Designing a minibinder against Cmr5

The target was Cmr5, a CRISPR type III-B/RAMP module-associated protein from Kyrpidia: MQTRQQQWARDVYEKIDRVEKRSREEQKDYGRICVSFPALLHASGLCQAVAFCQAKGSAPGREHFIQFLNDLADTVGVDHSWTVAREADLVQYMRLTQRVMQAATWYKRYAEAILKVQPGED

The starting binder was a 64-residue miniprotein: MIEEIKRFIKKLKGQERNMERLLEYLEKNGDPDEVKFAKKWLKEIKEKLKEAEEILEKELEEEQ

Folding the sequences together gives this model.
């Protein structure tokens, strides 16, 4: 029997494990998003943080922004479109934001520990 | 609910301040598209803040 945090830790681990099997450059690209996203979410809000990553990920060579958003969506149980972040009522939006922050913190933790990516590291 | 909403209002106010600082910077140093997006995001945050404050007021009235 598992708590939500235990389930998310396992799911995030599986996502990070798949990234660890890619090239070091791919690991760094994905990992940099993981370590920076919690701060972006805190500073700007959920809708804004998602929109930023969607905009960045629309450019060639930046697909890892979309990969991260898809993985995060899977973890918190929302569609890859993230339409719920734009359309939820205030209470649902507030609670989704809390869930997303908790999940994003696991992604940051594992990117640091497993992918060995730190803020500002090259 | 009341304490949850209060904490979220505090977060929204922080986001509002951050976006106001960004918009001020962009009006001096950014291009028109960046200014447009920052104004849109600031408006969105202000709308959520208004809605959250209205819900808090209703919850406080029901408690009494």
């Amino acid at each position: 029997m598992q708590t939500r945090q235990q389930q998310w830790a396992r799911d995030v681990y599986e996502k990070i494990d798949r990234v660890e099997k890619r090239s070091r450059e791919e690991q760094k690209d994905y990992g940099r998003i993981c370590v920076s996203f919690p701060a972006l979410l805190h500073a700007s809000g959920l809708c804004q943080a998602v929109a930023f990553c969607q905009a960045k990920g629309s450019a060639p060579g930046r697909e890892h922004f979309i990969q991260f958003l898809n993985d995060l969506a899977d973890t918190v149980g929302v569609d890859h479109s993230w339409t719920v972040a734009r359309e939820a009522d205030l209470v649902q939006y507030m609670r989704l934001t809390q869930r997303v922050m908790q999940a994003a913190t696991w992604y940051k933790r594992y990117a640091e520990a497993i992918l060995k990516v730190q803020p500002g590291e090259d | 609910m009341i304490e949850e909403i209060k904490r979220f209002i505090k977060k929204l106010k922080g986001q509002e301040r951050n976006m106001e600082r960004l918009l001020e910077y962009l009006e001096k140093n950014g291009d028109p598209d960046e200014v447009k997006f920052a104004k849109k995001w600031l408006k969105e945050i202000k709308e959520k803040l208004k809605e959250a404050e209205e819900i808090l007021e209703k919850e406080l009235e029901e408690e009494q």

The site was mostly helical. One part, around target L90, Y93, M94 and T97, offered a largely nonpolar surface, with R95 at its edge. The other, from target H42 to Q48, offered backbone groups and polar side chains for hydrogen bonding. The binder lay across both with two helices, the first carrying F8, Q15 and N18, the second W41, E44 and K48.

All structures and outcomes here were computed, and none was measured in an assay. Each mutant was compared with the parent sequence, meaning the best design up to that point. Mutations always refer to the binder.

I5N/E44M was expected to be a much weaker binder. In the parent, binder I5 packed against target M94, and binder E44 hydrogen-bonded to target Q48. Asparagine put a polar amide at the nonpolar contact, while methionine removed the carboxylate from the polar one. Either mismatch could have mattered, but the mutant could not be placed reliably on the target, so its contacts were unknown.

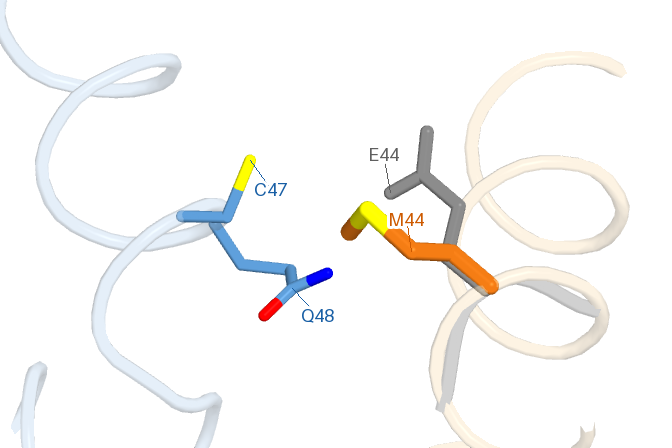
E44M laid onto the parent's pose near target C47 and Q48, with the old side chain gray, the new one orange and target residues blue. Only one of the repeated predictions is pictured each time, with dashes for its possible hydrogen bonds; some don't hold up in repeat predictions, and the text doesn't count them.

E44L/K48W was expected to hurt badly. Leucine could not keep the hydrogen bond from binder E44 to target Q48. Binder K48 had packed on target L90 and Y93, as lysine can through its flexible methylene chain, and a rigid indole may have been too bulky there. No dependable binding pose emerged to test that idea.

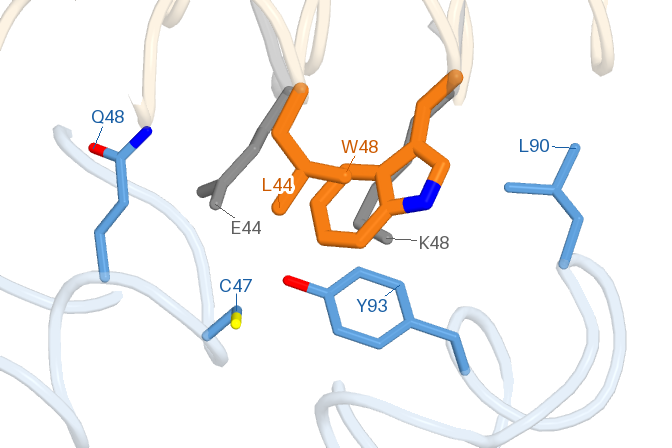
K48W and E44L with target C47, Q48, L90 and Y93.

With N18F/I45D, the binder was expected to be far weaker, and its position on the target became uncertain. Phenylalanine could not reproduce the hydrogen bond from binder N18 to the backbone of target A43. Binder I45 had only grazed target S44 and Q48, but aspartate is charged and a poor helix former, so it may have disturbed the binder itself.

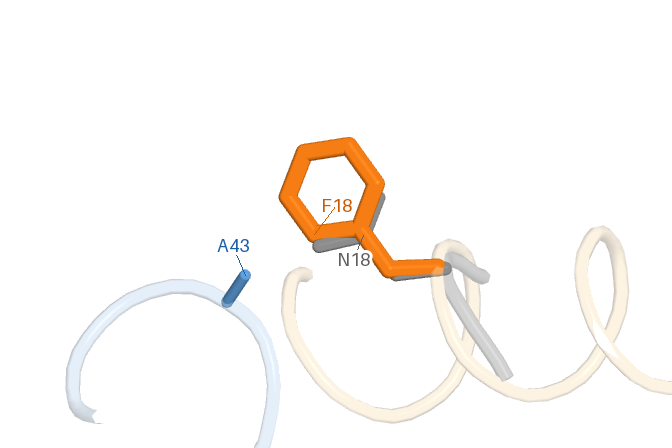
N18F laid onto the parent's pose beside target A43.

E4P/F8L/Q15M was also expected to hurt severely. Binder E4 had packed on target M94 and R95 and formed a salt bridge with the arginine. Binder F8 had lain against target L90, Y93, M94 and T97, while binder Q15 hydrogen-bonded to the backbone of target H42 and packed on S44 and G45. The mutant gave up a charge, an aromatic ring and an amide at once, and had no trustworthy pose from which to apportion blame.

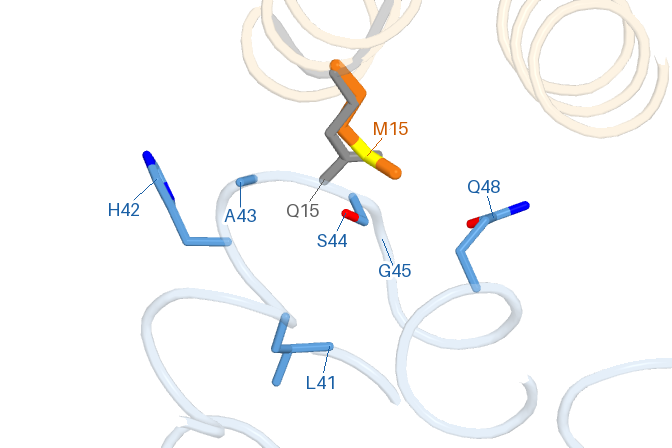
Q15M laid onto the parent's pose among target L41 to G45 and Q48.

Q15N/K48N/A52I was expected to be a far weaker binder. Asparagine kept an amide at binder position 15 but was a methylene shorter, perhaps too short to reach the backbone of target H42. At binder position 48 it offered little hydrocarbon for target L90 and Y93, and isoleucine may have crowded L90 where binder A52 had fitted. These remained inferences, since the complex was not modelled with confidence.

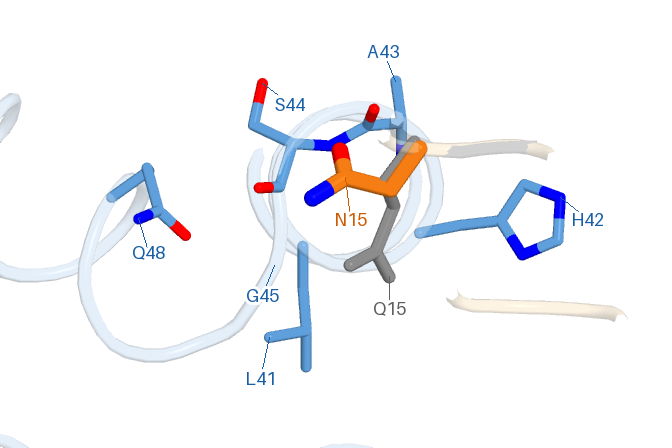
Q15N laid onto the parent's pose among target L41 to G45 and Q48.

The pair N18L/K48Y was expected to hurt greatly and yielded no convincing pose. Leucine resembles asparagine in size, but its side chain could not hydrogen-bond to the backbone of target A43. Tyrosine put a stiff ring where lysine had lain along target L90 and Y93. Every replacement of binder K48 had come with other mutations, so its own importance stayed unresolved.

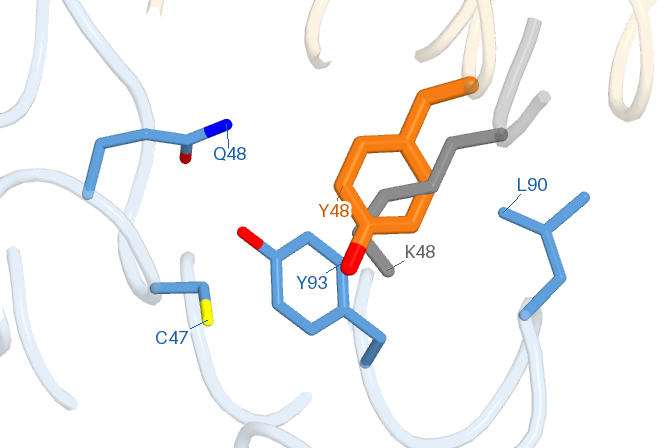
K48Y with target C47, Q48, L90 and Y93.

For M1L/Q15S, the expectation was a much weaker binder. Binder M1, at the chain's tip, had only brushed target V91, M94 and R95. That made the loss of Q15 the likelier cause, as serine probably could not span the gap to target H42, although there was no reliable structure to confirm it.

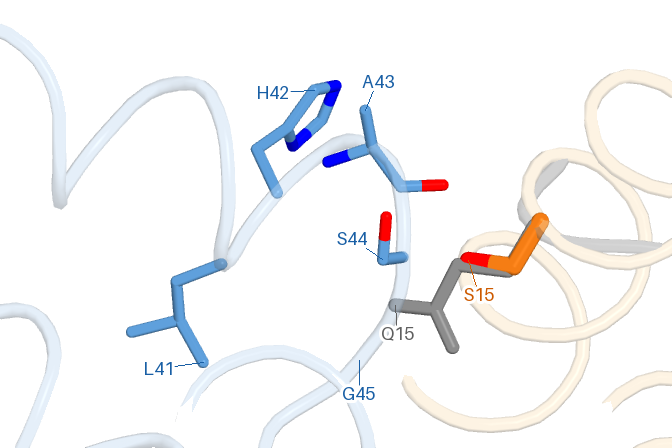
Q15S laid onto the parent's pose near target L41 to G45.

K11L/K43R was expected to be a much stronger binder. Binder K11 had made no steady contact with the target, whereas L11 packed on target H42 and M101. Binder position 43 had no lasting contact as either lysine or arginine. Elsewhere, binder M19 and W41 both gained packing on target S44. A plausible reading was that leucine covered an unused patch without burying a charge and helped both helices settle, though it was never tested apart from K43R. This mutant became the parent sequence.

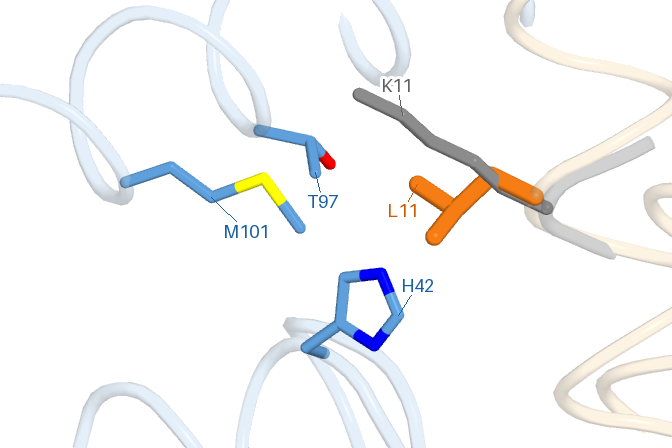
K11L with target H42, T97 and M101.

M19N/I55V was expected to make essentially no difference. Binder position 19 traded packing on target S44 for a hydrogen bond to the backbone of target A43. The smaller V55 still packed on target L90, although binder F8 lost its contact with that leucine. Gains and losses may have cancelled, or these positions may simply have been tolerant. The parent sequence was kept.

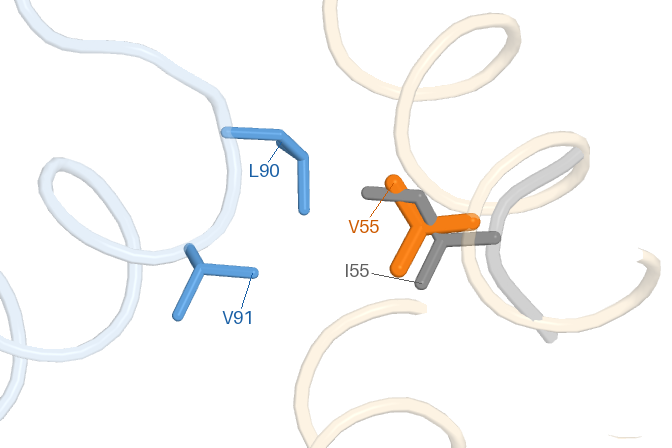
I55V beside target L90 and V91.

The triple mutant L11V/W41Y/I45T was expected to be a far weaker binder. Binder V11 lost the packing on target H42 and M101, presumably because valine was too short. Binder W41 had covered target S44, Q48 and F52, but tyrosine kept only Q48, which binder T45 scarcely reached. The unchanged binder residues suffered too: Q15 lost its packing on target A43, M19 its packing on S44, and E44 its hydrogen bond to Q48. Shrinking several side chains together seemed to loosen this whole end of the interface.

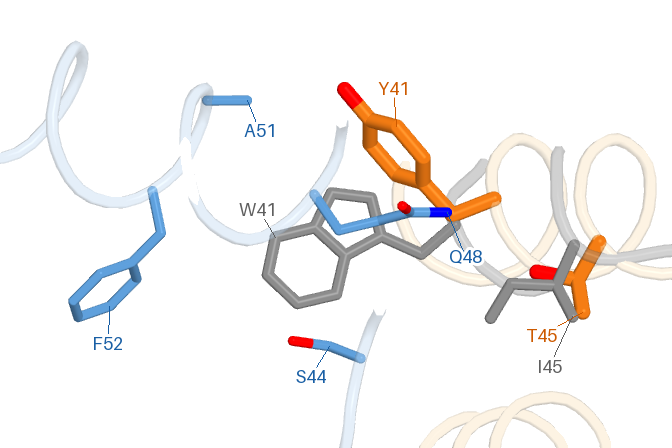
W41Y and I45T with target S44, Q48, A51 and F52.

F8I/E44D was expected to hurt a great deal, leaving no well-defined complex. Isoleucine stayed hydrophobic but lacked the broad ring that had lain against target Y93, M94 and T97. Aspartate kept the charge of binder E44 with less reach toward target Q48. Preserving the chemical class was apparently not enough at one or both positions.

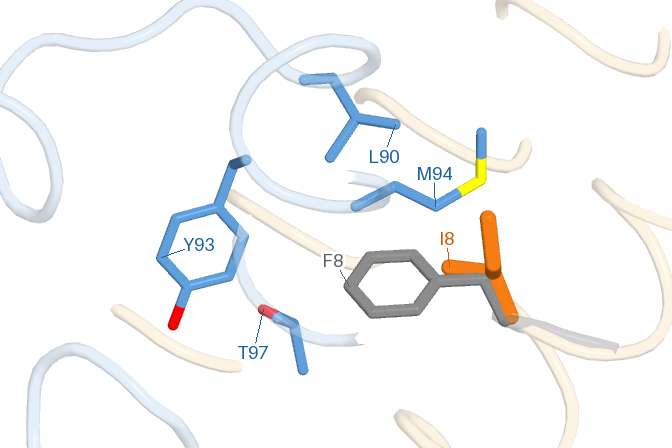
F8I laid onto the parent's pose among target L90, Y93, M94 and T97.

A much weaker binder was expected from Q15H/W41Y, which likewise could not be positioned with confidence. Histidine can hydrogen-bond, but its ring may not have matched the way glutamine met the backbone of target H42 while packing on A43 and S44. Tyrosine again offered less surface than tryptophan to target S44, Q48 and F52.

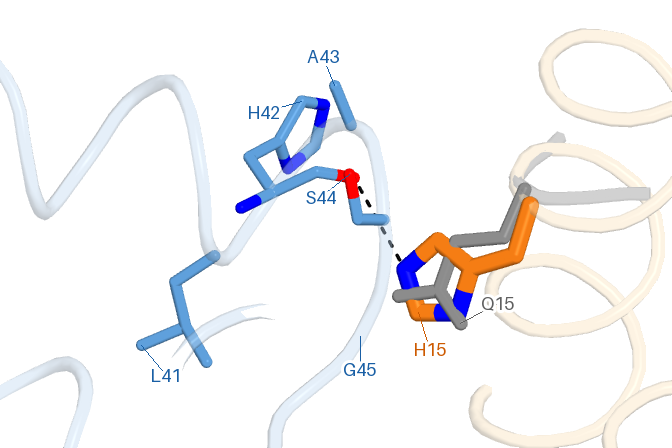
Q15H near target L41 to G45.

F8V/E44L/I45N was expected to hurt heavily. Valine could cover little of the target surface around Y93 and M94, leucine could not hydrogen-bond to target Q48, and asparagine made the scarcely exposed or scarcely contacting binder position 45 polar. Without a credible pose the effects could not be separated, but every side chain tried in place of binder F8 had been smaller and nonaromatic.

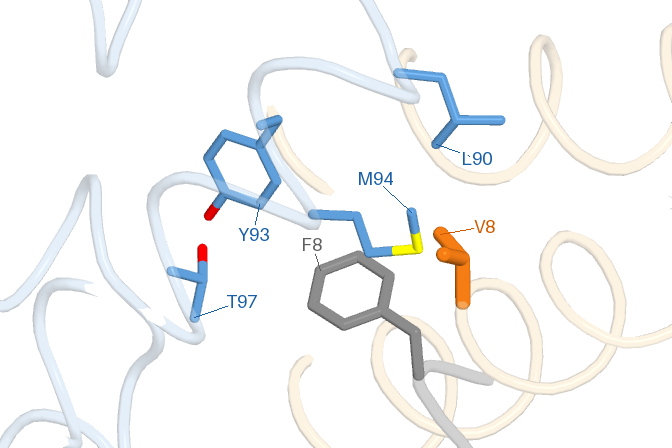
F8V with target L90, Y93, M94 and T97.

I5L/E20R/E51Q was expected to be a stronger binder. Binder L5 packed on target M94 as isoleucine had, Q51 packed on target L90 as glutamate had, and position 20 still made no steady contact. Binder E4 lost its packing on target R95 but kept the salt bridge. The contacts did not explain the gain. Leucine's greater helix propensity or the removal of a charge beside target L90 might have contributed. All three mutations were carried into the new parent sequence.

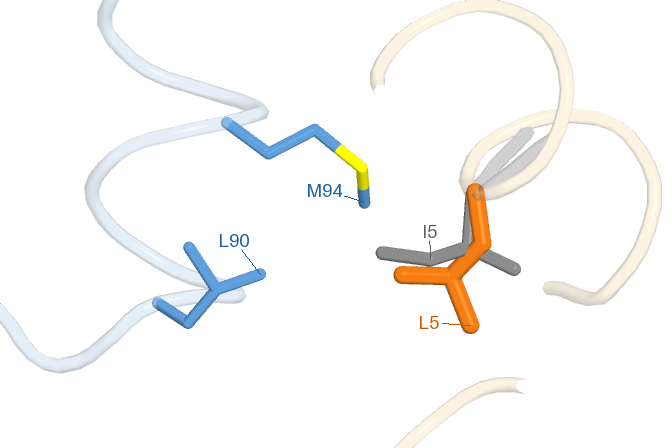
I5L beside target L90 and M94.

E4D/N18F/W41H was expected to be a weaker binder. Binder D4 preserved both the packing on target M94 and the salt bridge to R95. Binder F18 packed on target A43 instead of hydrogen-bonding to it. Binder H41 hydrogen-bonded to target Q48 and the backbone of S44 and still packed on Q48, but lost the packing on S44 and F52. The new polar contacts seemingly did not repay what was lost at binder positions 18 and 41.

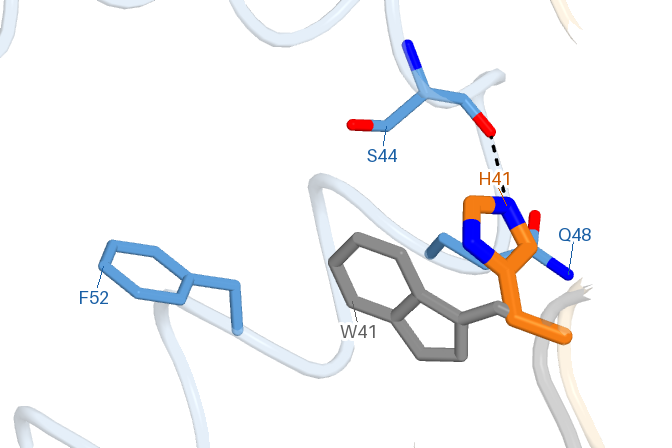
W41H with target S44, Q48 and F52.

M1D/L5M was expected to hurt substantially. Binder M1 packed on target V91 in this parent, whereas D1 only skimmed target R95. Binder M5 kept target M94 and also reached L90, and binder E4 gained packing and a hydrogen bond with target Q98. Losing the nonpolar cover on V91 may have been costly, but the contacts did not readily account for so large a drop.

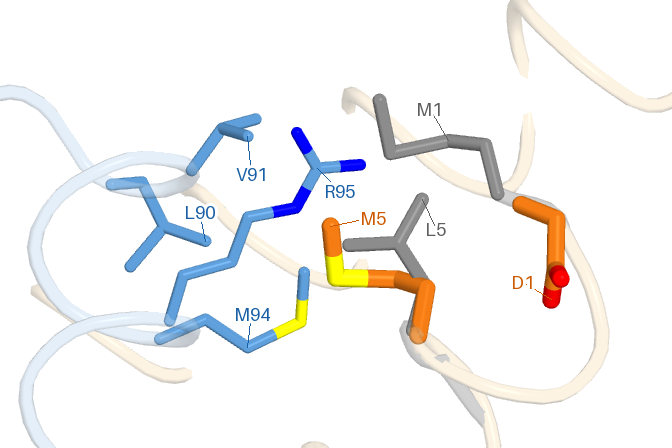
L5M and M1D with target L90, V91, M94 and R95.

The best design overall carried I5L/K11L/E20R/K43R/E51Q. It had a confidently modelled interface and was expected to be a much stronger binder than the starting sequence: MIEELKRFIKLLKGQERNMRRLLEYLEKNGDPDEVKFAKKWLREIKEKLKQAEEILEKELEEEQ

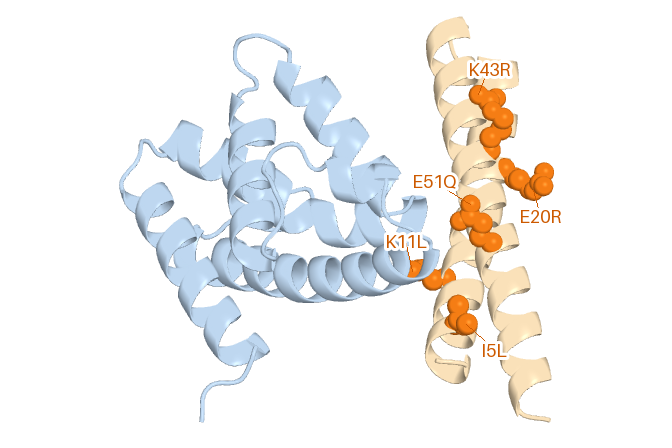
The final complex, with the target pale blue, the binder pale orange and side chains that differ from the start as orange spheres.

Since mutations always came in groups, the lessons for single positions were inferences. On the nonpolar side of the site, the predictions favored phenylalanine at binder position 8 against target Y93, M94 and T97, leucine at 5 against M94, and methionine at 1 against V91. Target L90 was covered by binder K48, Q51, A52 and I55, and an acid at binder position 4 paired with target R95. Leucine at binder position 11, reaching target H42 and M101, accompanied the largest predicted gain.

On the polar side, the predictions favored binder Q15 and N18 for hydrogen bonds to the backbone of target H42 and A43, binder E44 for target Q48, and the broad ring of binder W41 over target S44, Q48 and F52. They argued against shrinking binder F8, L11 or W41, against shortening or removing those hydrogen-bonding side chains, and, more tentatively, against aromatic rings at binder position 48. Binder positions 19 and 55 appeared the most forgiving.